# Mutating a nanobody against a BolA-like protein

Target, a BolA-like protein from Trebouxiophyceae: MVSEEDVREAIAAHLSDAEVNVTDISNGCSTSYRPGSLPTNRCGTGFEVQVVAQAFEGKRLLERHKLVNAALKDIMPNIHALSITRAWTPQQAAAA

Starting nanobody, numbered sequentially along its chain: QVQLVESGGGLVQAGGSLRLSCAASGSISSVFFTGWYRQAPGKQRELVATIFRYGKIYYADSVKGRFTISRDNAKNTVYLQMNSLKPEDTAVYYCRHVEILGGSTDNYWGQGTQVTVSS

In silico complex, binder last:
Amino acid sequence: MVSEEDVREAIAAHLSDAEVNVTDISNGCSTSYRPGSLPTNRCGTGFEVQVVAQAFEGKRLLERHKLVNAALKDIMPNIHALSITRAWTPQQAAAA
Amino acid sequence: QVQLVESGGGLVQAGGSLRLSCAASGSISSVFFTGWYRQAPGKQRELVATIFRYGKIYYADSVKGRFTISRDNAKNTVYLQMNSLKPEDTAVYYCRHVEILGGSTDNYWGQGTQVTVSS
């Protein structure tokens, strides 16, 4: 099972100046489900990420997404969905 | 609703020092980044320094080596230590906390603190 921290650490290892926010958005995961409502907890299959990295400087959005996906290559087979909602340079994050 | 209060501004002679505080009404452990910004009369607001949740720090070129941003999560406070102050540093200084919740960016701004550096 892939955790939010596993995703964050994978990105940070390949984008060494990156700050990463990760939210597990898997169906059937989170404290919003009452105990006993589902047969199992289905965490660890879908994630939403926001990444701030100096490595994004001078790169278009598609290239930034490719960098994030490449950083997650080894854990991607265990993930059903990945949503990159922010891929900013530090200057872009501070200005946003 | 989280509230931010800046303090520590004042009048100081060039070469002097001030420490600004940005105190939050609640926990700042989930804040993705905090920025200090400044705005002089008749000028656009500019970024001064940023501290991210996992510790990365960035400074504007105009303040590198003179200003230091830091954070104390136990006190829910972010600081800006300003040394070697110049008249050009005169401005209202604002702190901004940014949280990211479910893809939504939530911004919290303080009301500002005046810093005046006399020659």

All structures and binding outcomes here were computed rather than measured.

Trial 1. Phe33Ile changed a residue in the binder's first recognition loop, CDR1, whose ring rested on target Ala93 and Ala94. Checked in silico against the starting sequence, the initial working design, it looked like a downgrade and was dropped. Isoleucine reached only Ala93, suggesting that a smaller, branched side chain covered this patch of helix less well than a flat ring.

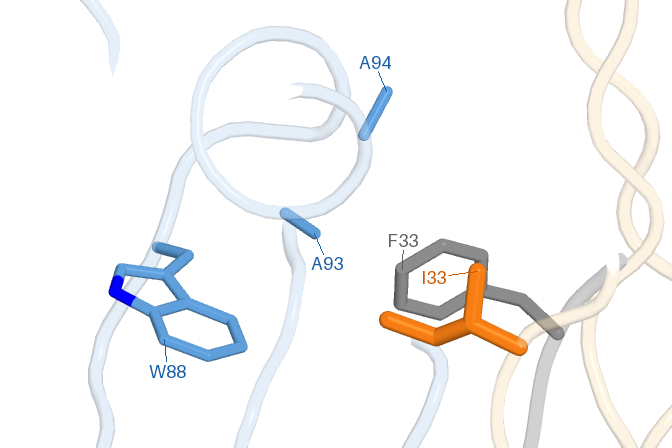
Phe33Ile, with the old side chain in gray, the new one in orange, and target Trp88, Ala93 and Ala94 in blue. These views use one predicted model apiece and draw its polar contacts as dashes; a bond that most other predictions lack is treated as absent in the text.

Trial 2. Thr105Gln lengthened a binder CDR3 residue that grazed target Arg86 and Trp88. For this variant, predicted binding improved, and it became the working design. Gln105 only brushed target Trp88 and Ala96, but binder Ile100 gained a backbone hydrogen bond to target Asn21. The benefit may therefore have come indirectly, from the way the loop settled.

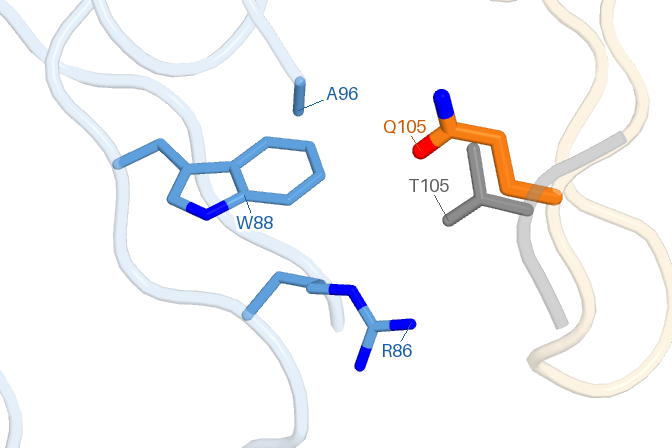
Thr105Gln beside target Arg86, Trp88 and Ala96.

Trial 3. Gly103Asp added an acidic side chain where the binder's CDR3 made a backbone hydrogen bond to target Glu48. The change decreased computed affinity and was not kept. Asp103 had backbone bonds to both Glu48 and Arg86 of the target, while binder Gly55, in CDR2, lost its bond to target Glu19. That distant loss may have outweighed the local gain.

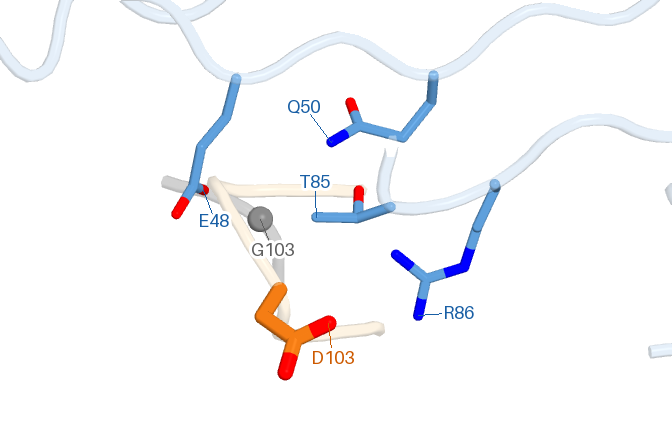
Gly103Asp with target Glu48, Gln50, Thr85 and Arg86.

Trial 4. Arg53His and Gln105Arg altered two lightly engaged binder residues: Arg53 in CDR2 skimmed target Glu19 and Asn21, and Gln105 skimmed target Trp88 and Ala96. Carrying both, the binder formed a far weaker predicted interaction than the working design, and the pair was discarded. No reliable bound structure emerged, so contacts could not explain the drop, and neither mutation could be singled out.

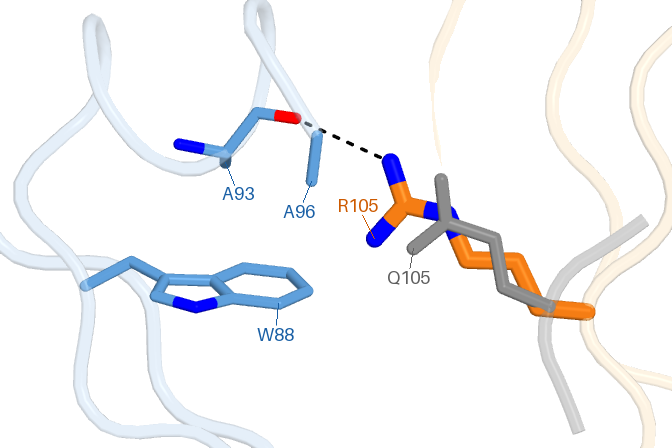
Gln105Arg near target Trp88, Ala93 and Ala96.

Trial 5. Ile100Leu moved the branch point of a binder CDR3 residue that lay against target Gln50 and made a backbone hydrogen bond to target Asn21. In silico it looked like a step down, so isoleucine stayed. Leucine still met Gln50 but lost the bond, and binder Phe32 came away from target Glu19, Val20 and Asn21. Gains elsewhere, including a bond from binder Gln105 to target Arg86, apparently did not make up for the looser hold on that strand.

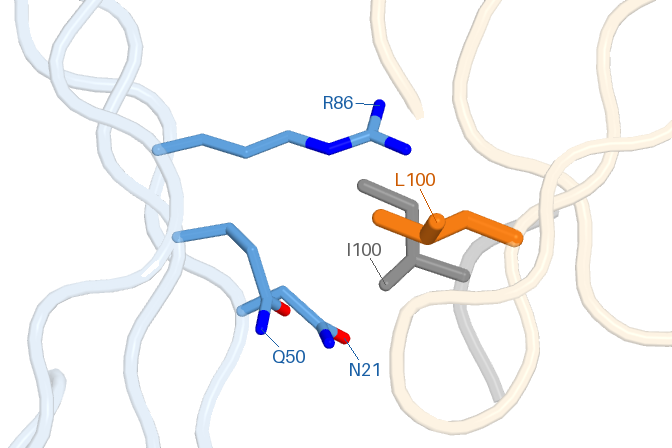
Ile100Leu alongside target Asn21, Gln50 and Arg86.

Trial 6. Phe33Tyr added a hydroxyl to the binder ring lying on target Ala93 and Ala94, while Arg53Tyr replaced the arginine at the fringe of target Glu19 and Asn21. For this variant, modelled binding deteriorated sharply, and neither mutation was retained. The binder could not be placed with confidence. Loss of Arg53 was shared with trial 4, but a second mutation accompanied it both times, leaving its role unresolved.

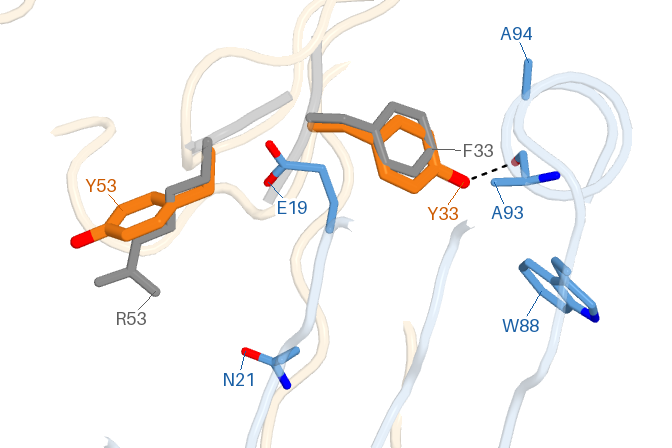
Phe33Tyr and Arg53Tyr with target Glu19, Asn21, Trp88, Ala93 and Ala94.

Trial 7. Phe32Leu removed a binder CDR1 ring that spanned target Glu19, Val20, Asn21 and Val52. The change greatly decreased predicted affinity and was rejected. There was no dependable complex to inspect. Since leucine is also hydrophobic, the likely lesson was that this strand surface called for the breadth and flatness of the ring as well.

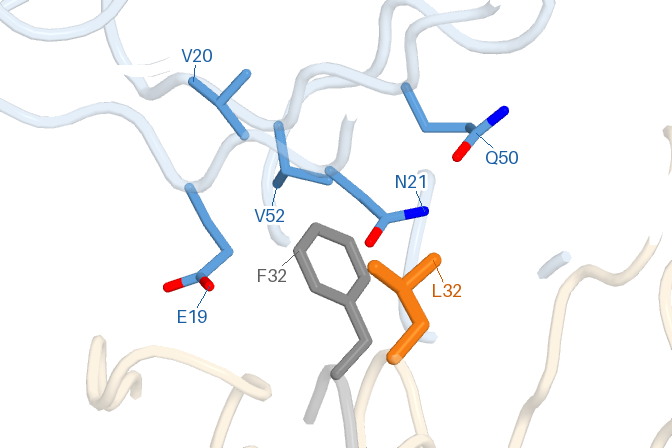
Phe32Leu with target Glu19, Val20, Asn21, Gln50 and Val52.

Trial 8. Arg96Phe replaced the binder CDR3 arginine that hydrogen-bonded to the backbone of target Ala94 and Ala96. With this mutation, the computed interaction was much weaker than that of the working design, so arginine remained. The bound arrangement was uncertain. Arginine can donate hydrogen bonds to the exposed carbonyls at the end of a helix, and phenylalanine's inability to do so plausibly accounted for the loss.

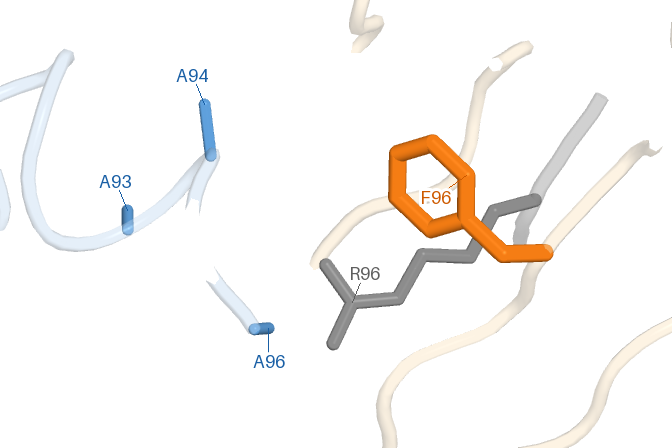
Arg96Phe near target Ala93, Ala94 and Ala96.

Trial 9. Glu99Arg reversed the charge of a binder CDR3 residue with no lasting target contact. Checked computationally, it looked like an upgrade and joined Thr105Gln in the working design. Arg99 made no consistent contact either, but binder Gln105 now leaned on target Arg86 and hydrogen-bonded to it. A shift in loop shape or longer-range electrostatics may have been responsible, although the contacts could not distinguish the two.

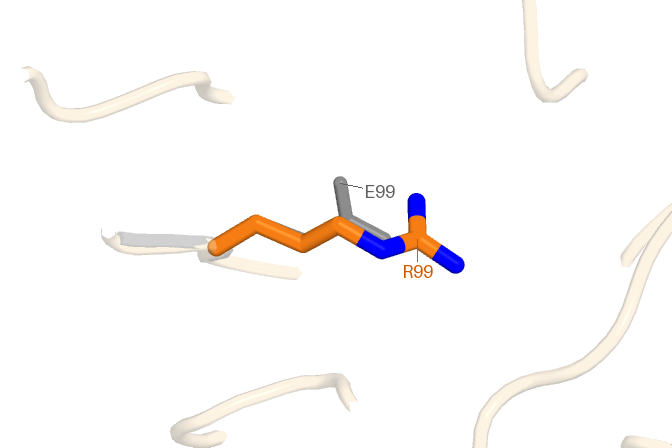
Glu99Arg, with no target residue close enough to be drawn.

Trial 10. Tyr54Arg changed a binder CDR2 residue that lay against target Arg8 and Glu19 and made a backbone hydrogen bond to the latter. Predicted binding deteriorated greatly, and the variant was set aside. Arg54 kept the Glu19 contacts and added a bond to the backbone of target Ala18, but brought its positive charge close to Arg8. Binder Gly55 also lost its bond to Glu19. Repulsion and that missing bond probably outweighed the new contacts.

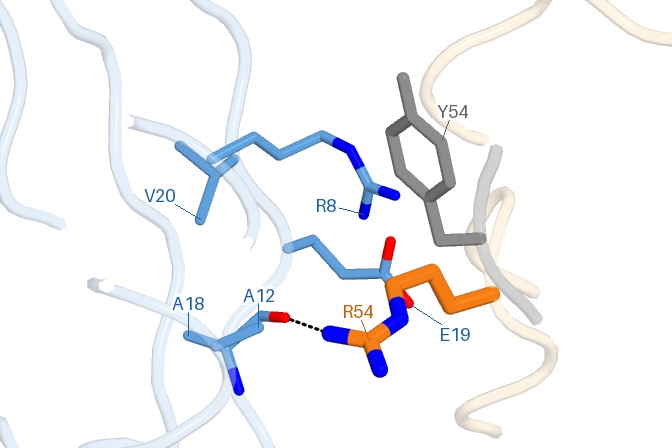
Tyr54Arg among target Arg8, Ala12, Ala18, Glu19 and Val20.

Trial 11. Tyr54Pro replaced the same binder tyrosine, with its packing against target Arg8 and Glu19 and its backbone bond. The change steeply decreased modelled affinity and was not adopted. No trustworthy placement was found. Proline lacks a backbone amide hydrogen and restricts loop shape, so it may have disrupted CDR2's bonding to Glu19 as well as removing the aromatic surface.

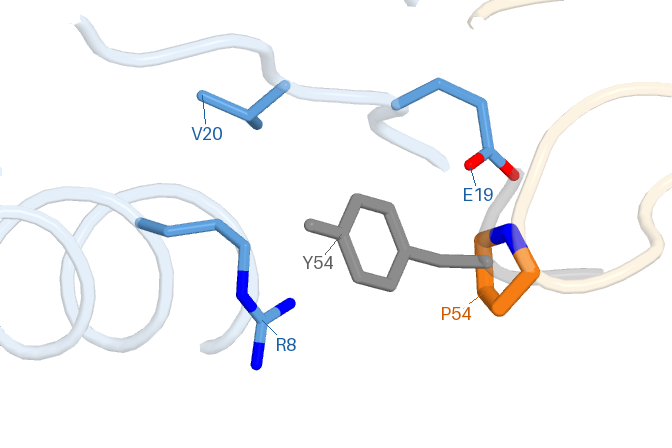
Tyr54Pro beside target Arg8, Glu19 and Val20.

Trial 12. Tyr58Met put a flexible chain in place of the binder CDR2 ring resting on target Pro90. Carrying it, the binder formed a far weaker predicted interaction than the working design, and tyrosine stayed. Methionine still touched Pro90, but binder Lys56 lost its packing against target Asp17, and binder Gln105 let go of target Arg86. Aromatic rings stack well on proline, and this one may have helped orient the whole binder.

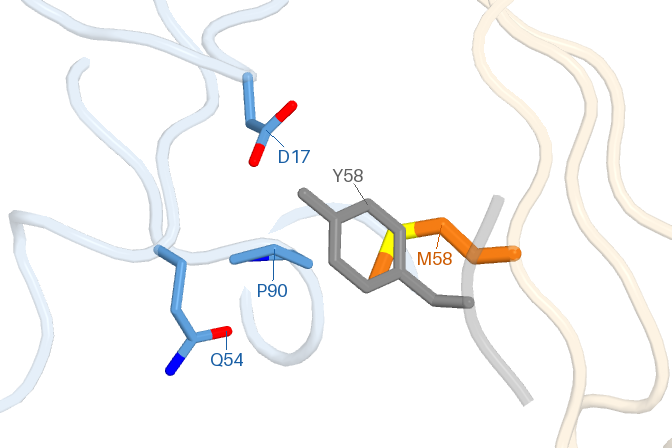
Tyr58Met with target Asp17, Gln54 and Pro90.

Trial 13. Phe32His placed a smaller, polar ring where the binder covered target Glu19, Val20, Asn21 and Val52. In silico it looked like a major downgrade and was dropped. His32 retained only Asn21. Despite some new packing elsewhere, backbone bonds disappeared from binder Gly55 and Lys56 to target Glu19, and from binder Gly103 to target Arg86. Together with trial 7, this suggested that the site needed a side chain both flat and nonpolar.

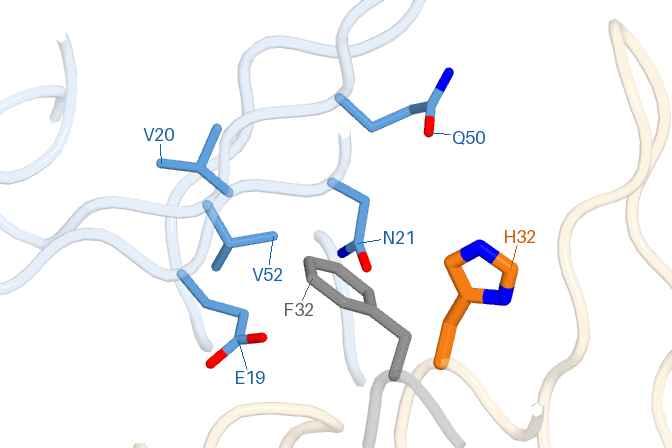
Phe32His with target Glu19, Val20, Asn21, Gln50 and Val52.

Trial 14. Gly103Ser added a small polar side chain to the binder glycine, which at this stage made backbone hydrogen bonds to target Glu48 and Arg86. Predicted binding persisted essentially unchanged, and the working design kept glycine. Ser103 only grazed those residues, but binder Gly102 gained a backbone bond to target Gln50, and binder Phe52 reached target Pro90. The gains and losses seemed to cancel.

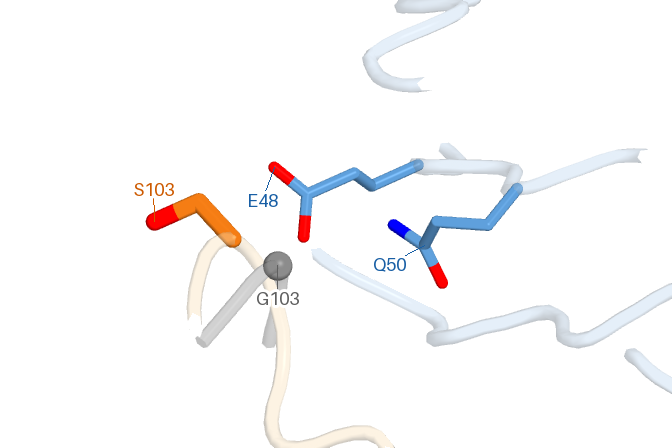
Gly103Ser near target Glu48 and Gln50.

Trial 15. Phe32Tyr and Tyr54Lys changed two binder rings, the first covering target Glu19, Val20, Asn21 and Val52, the second meeting target Arg8 and Glu19. Together they greatly decreased computed affinity, and both were discarded. No convincing complex was obtained. Burying a hydroxyl at position 32 could have been costly, as could a positive charge near Arg8, but this trial could not separate the effects.

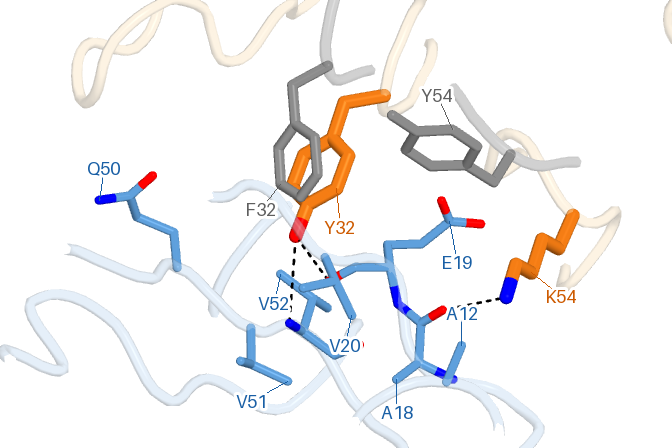
Phe32Tyr and Tyr54Lys with target Ala12, Ala18, Glu19, Val20, Gln50, Val51 and Val52.

Trial 16. Tyr54Trp enlarged the binder ring on target Arg8 and Glu19, while Lys56Leu replaced a lysine lying along target Asp17 and Glu19. Carrying both, the binder formed a stronger predicted interaction, and the pair entered the working design. Both positions kept their backbone bonds to Glu19. Trp54 additionally reached target Val20, and Leu56 traded Asp17 for target Pro90. Binder Phe52 gained packing against target Pro90 and Ala93, and binder Arg53 added another backbone bond to Glu19. Broader nonpolar contact around these bonds probably helped, although neither mutation could be credited alone.

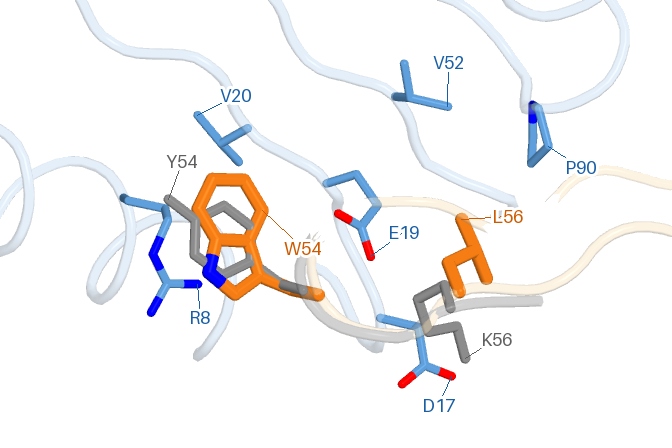
Tyr54Trp and Lys56Leu among target Arg8, Asp17, Glu19, Val20, Val52 and Pro90.

Trial 17. Gly103Asp came up again, now in a binder whose glycine made a backbone hydrogen bond only to target Arg86. Checked in silico, it looked like a wash and was not carried forward. Asp103 preserved that bond and added nothing. The contrast with trial 3 suggested that a mutation's cost depended on the rest of the design; here, CDR2 lost no contacts.

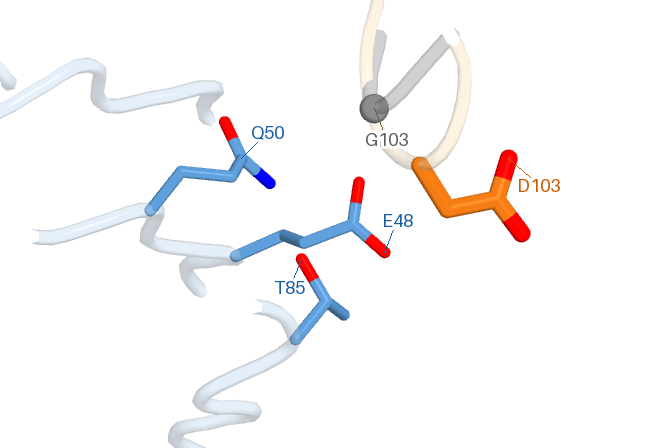
Gly103Asp beside target Glu48, Gln50 and Thr85.

Trial 18. Phe32Gly removed the entire binder side chain that covered target Glu19, Val20, Asn21 and Val52. For this variant, predicted binding deteriorated severely, and phenylalanine stayed. Gly32 had no stable contact, binder Tyr58 lost a hydrogen bond to target Gln91, and binder Ile100 came off target Asn21. Binder Trp54 bonded to the Val20 backbone and binder Leu56 reached Val52, but these contacts apparently could not replace the ring.

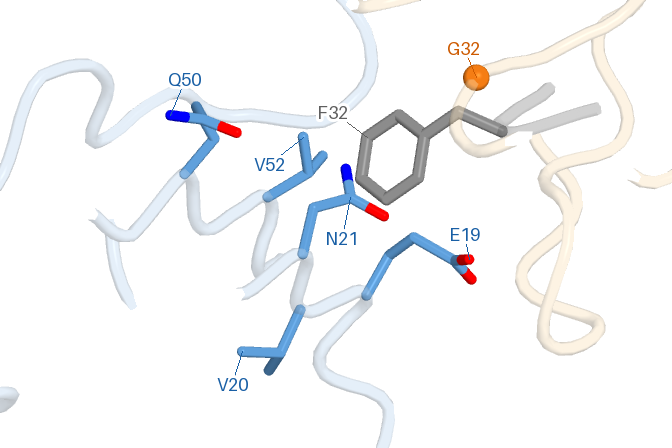
Phe32Gly with target Glu19, Val20, Asn21, Gln50 and Val52.

The best design overall came from trial 16. It carried Tyr54Trp, Lys56Leu, Glu99Arg and Thr105Gln, had a confidently modelled interface, and was predicted to bind far better than the starting nanobody.

Final sequence: QVQLVESGGGLVQAGGSLRLSCAASGSISSVFFTGWYRQAPGKQRELVATIFRWGLIYYADSVKGRFTISRDNAKNTVYLQMNSLKPEDTAVYYCRHVRILGGSQDNYWGQGTQVTVSS

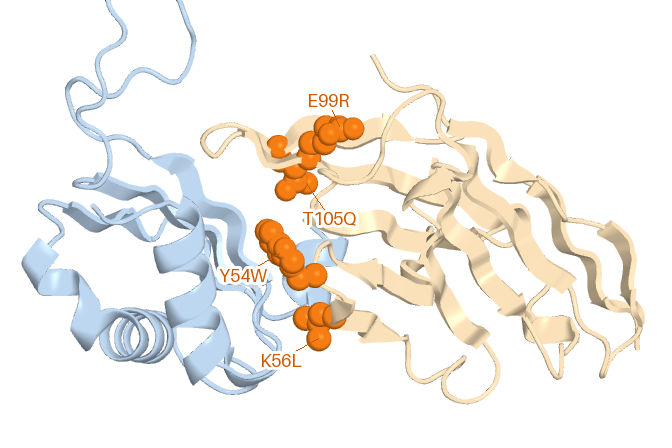
The whole final complex, with the target in pale blue, the binder in pale orange and the side chains that differ from the start as orange spheres.

Against this target, the predictions favored a binder that held both the strand from Glu19 to Asn21 and the helix from Pro90 to Ala94. On the strand, they called for phenylalanine at binder position 32, where leucine, histidine and glycine all fared far worse. Binder residues 53 to 56 supplied backbone hydrogen bonds to target Glu19. An aromatic side chain suited position 54, with tryptophan there and leucine at 56 the best combination tried.

On the helix, the predictions favored binder Phe33 over the target's alanines, binder Tyr58 against its proline, and binder Arg96 donating hydrogen bonds to its terminal backbone. Elsewhere in the binder's CDR3, they preferred arginine at 99, isoleucine at 100 and glutamine at 105, while neither serine nor aspartate improved on Gly103.

The predictions argued against exchanging the binder's interface rings for smaller or more flexible side chains, placing a positive charge beside target Arg8, putting proline at binder position 54, and giving up the backbone bonds to target Glu19 in return for contacts elsewhere.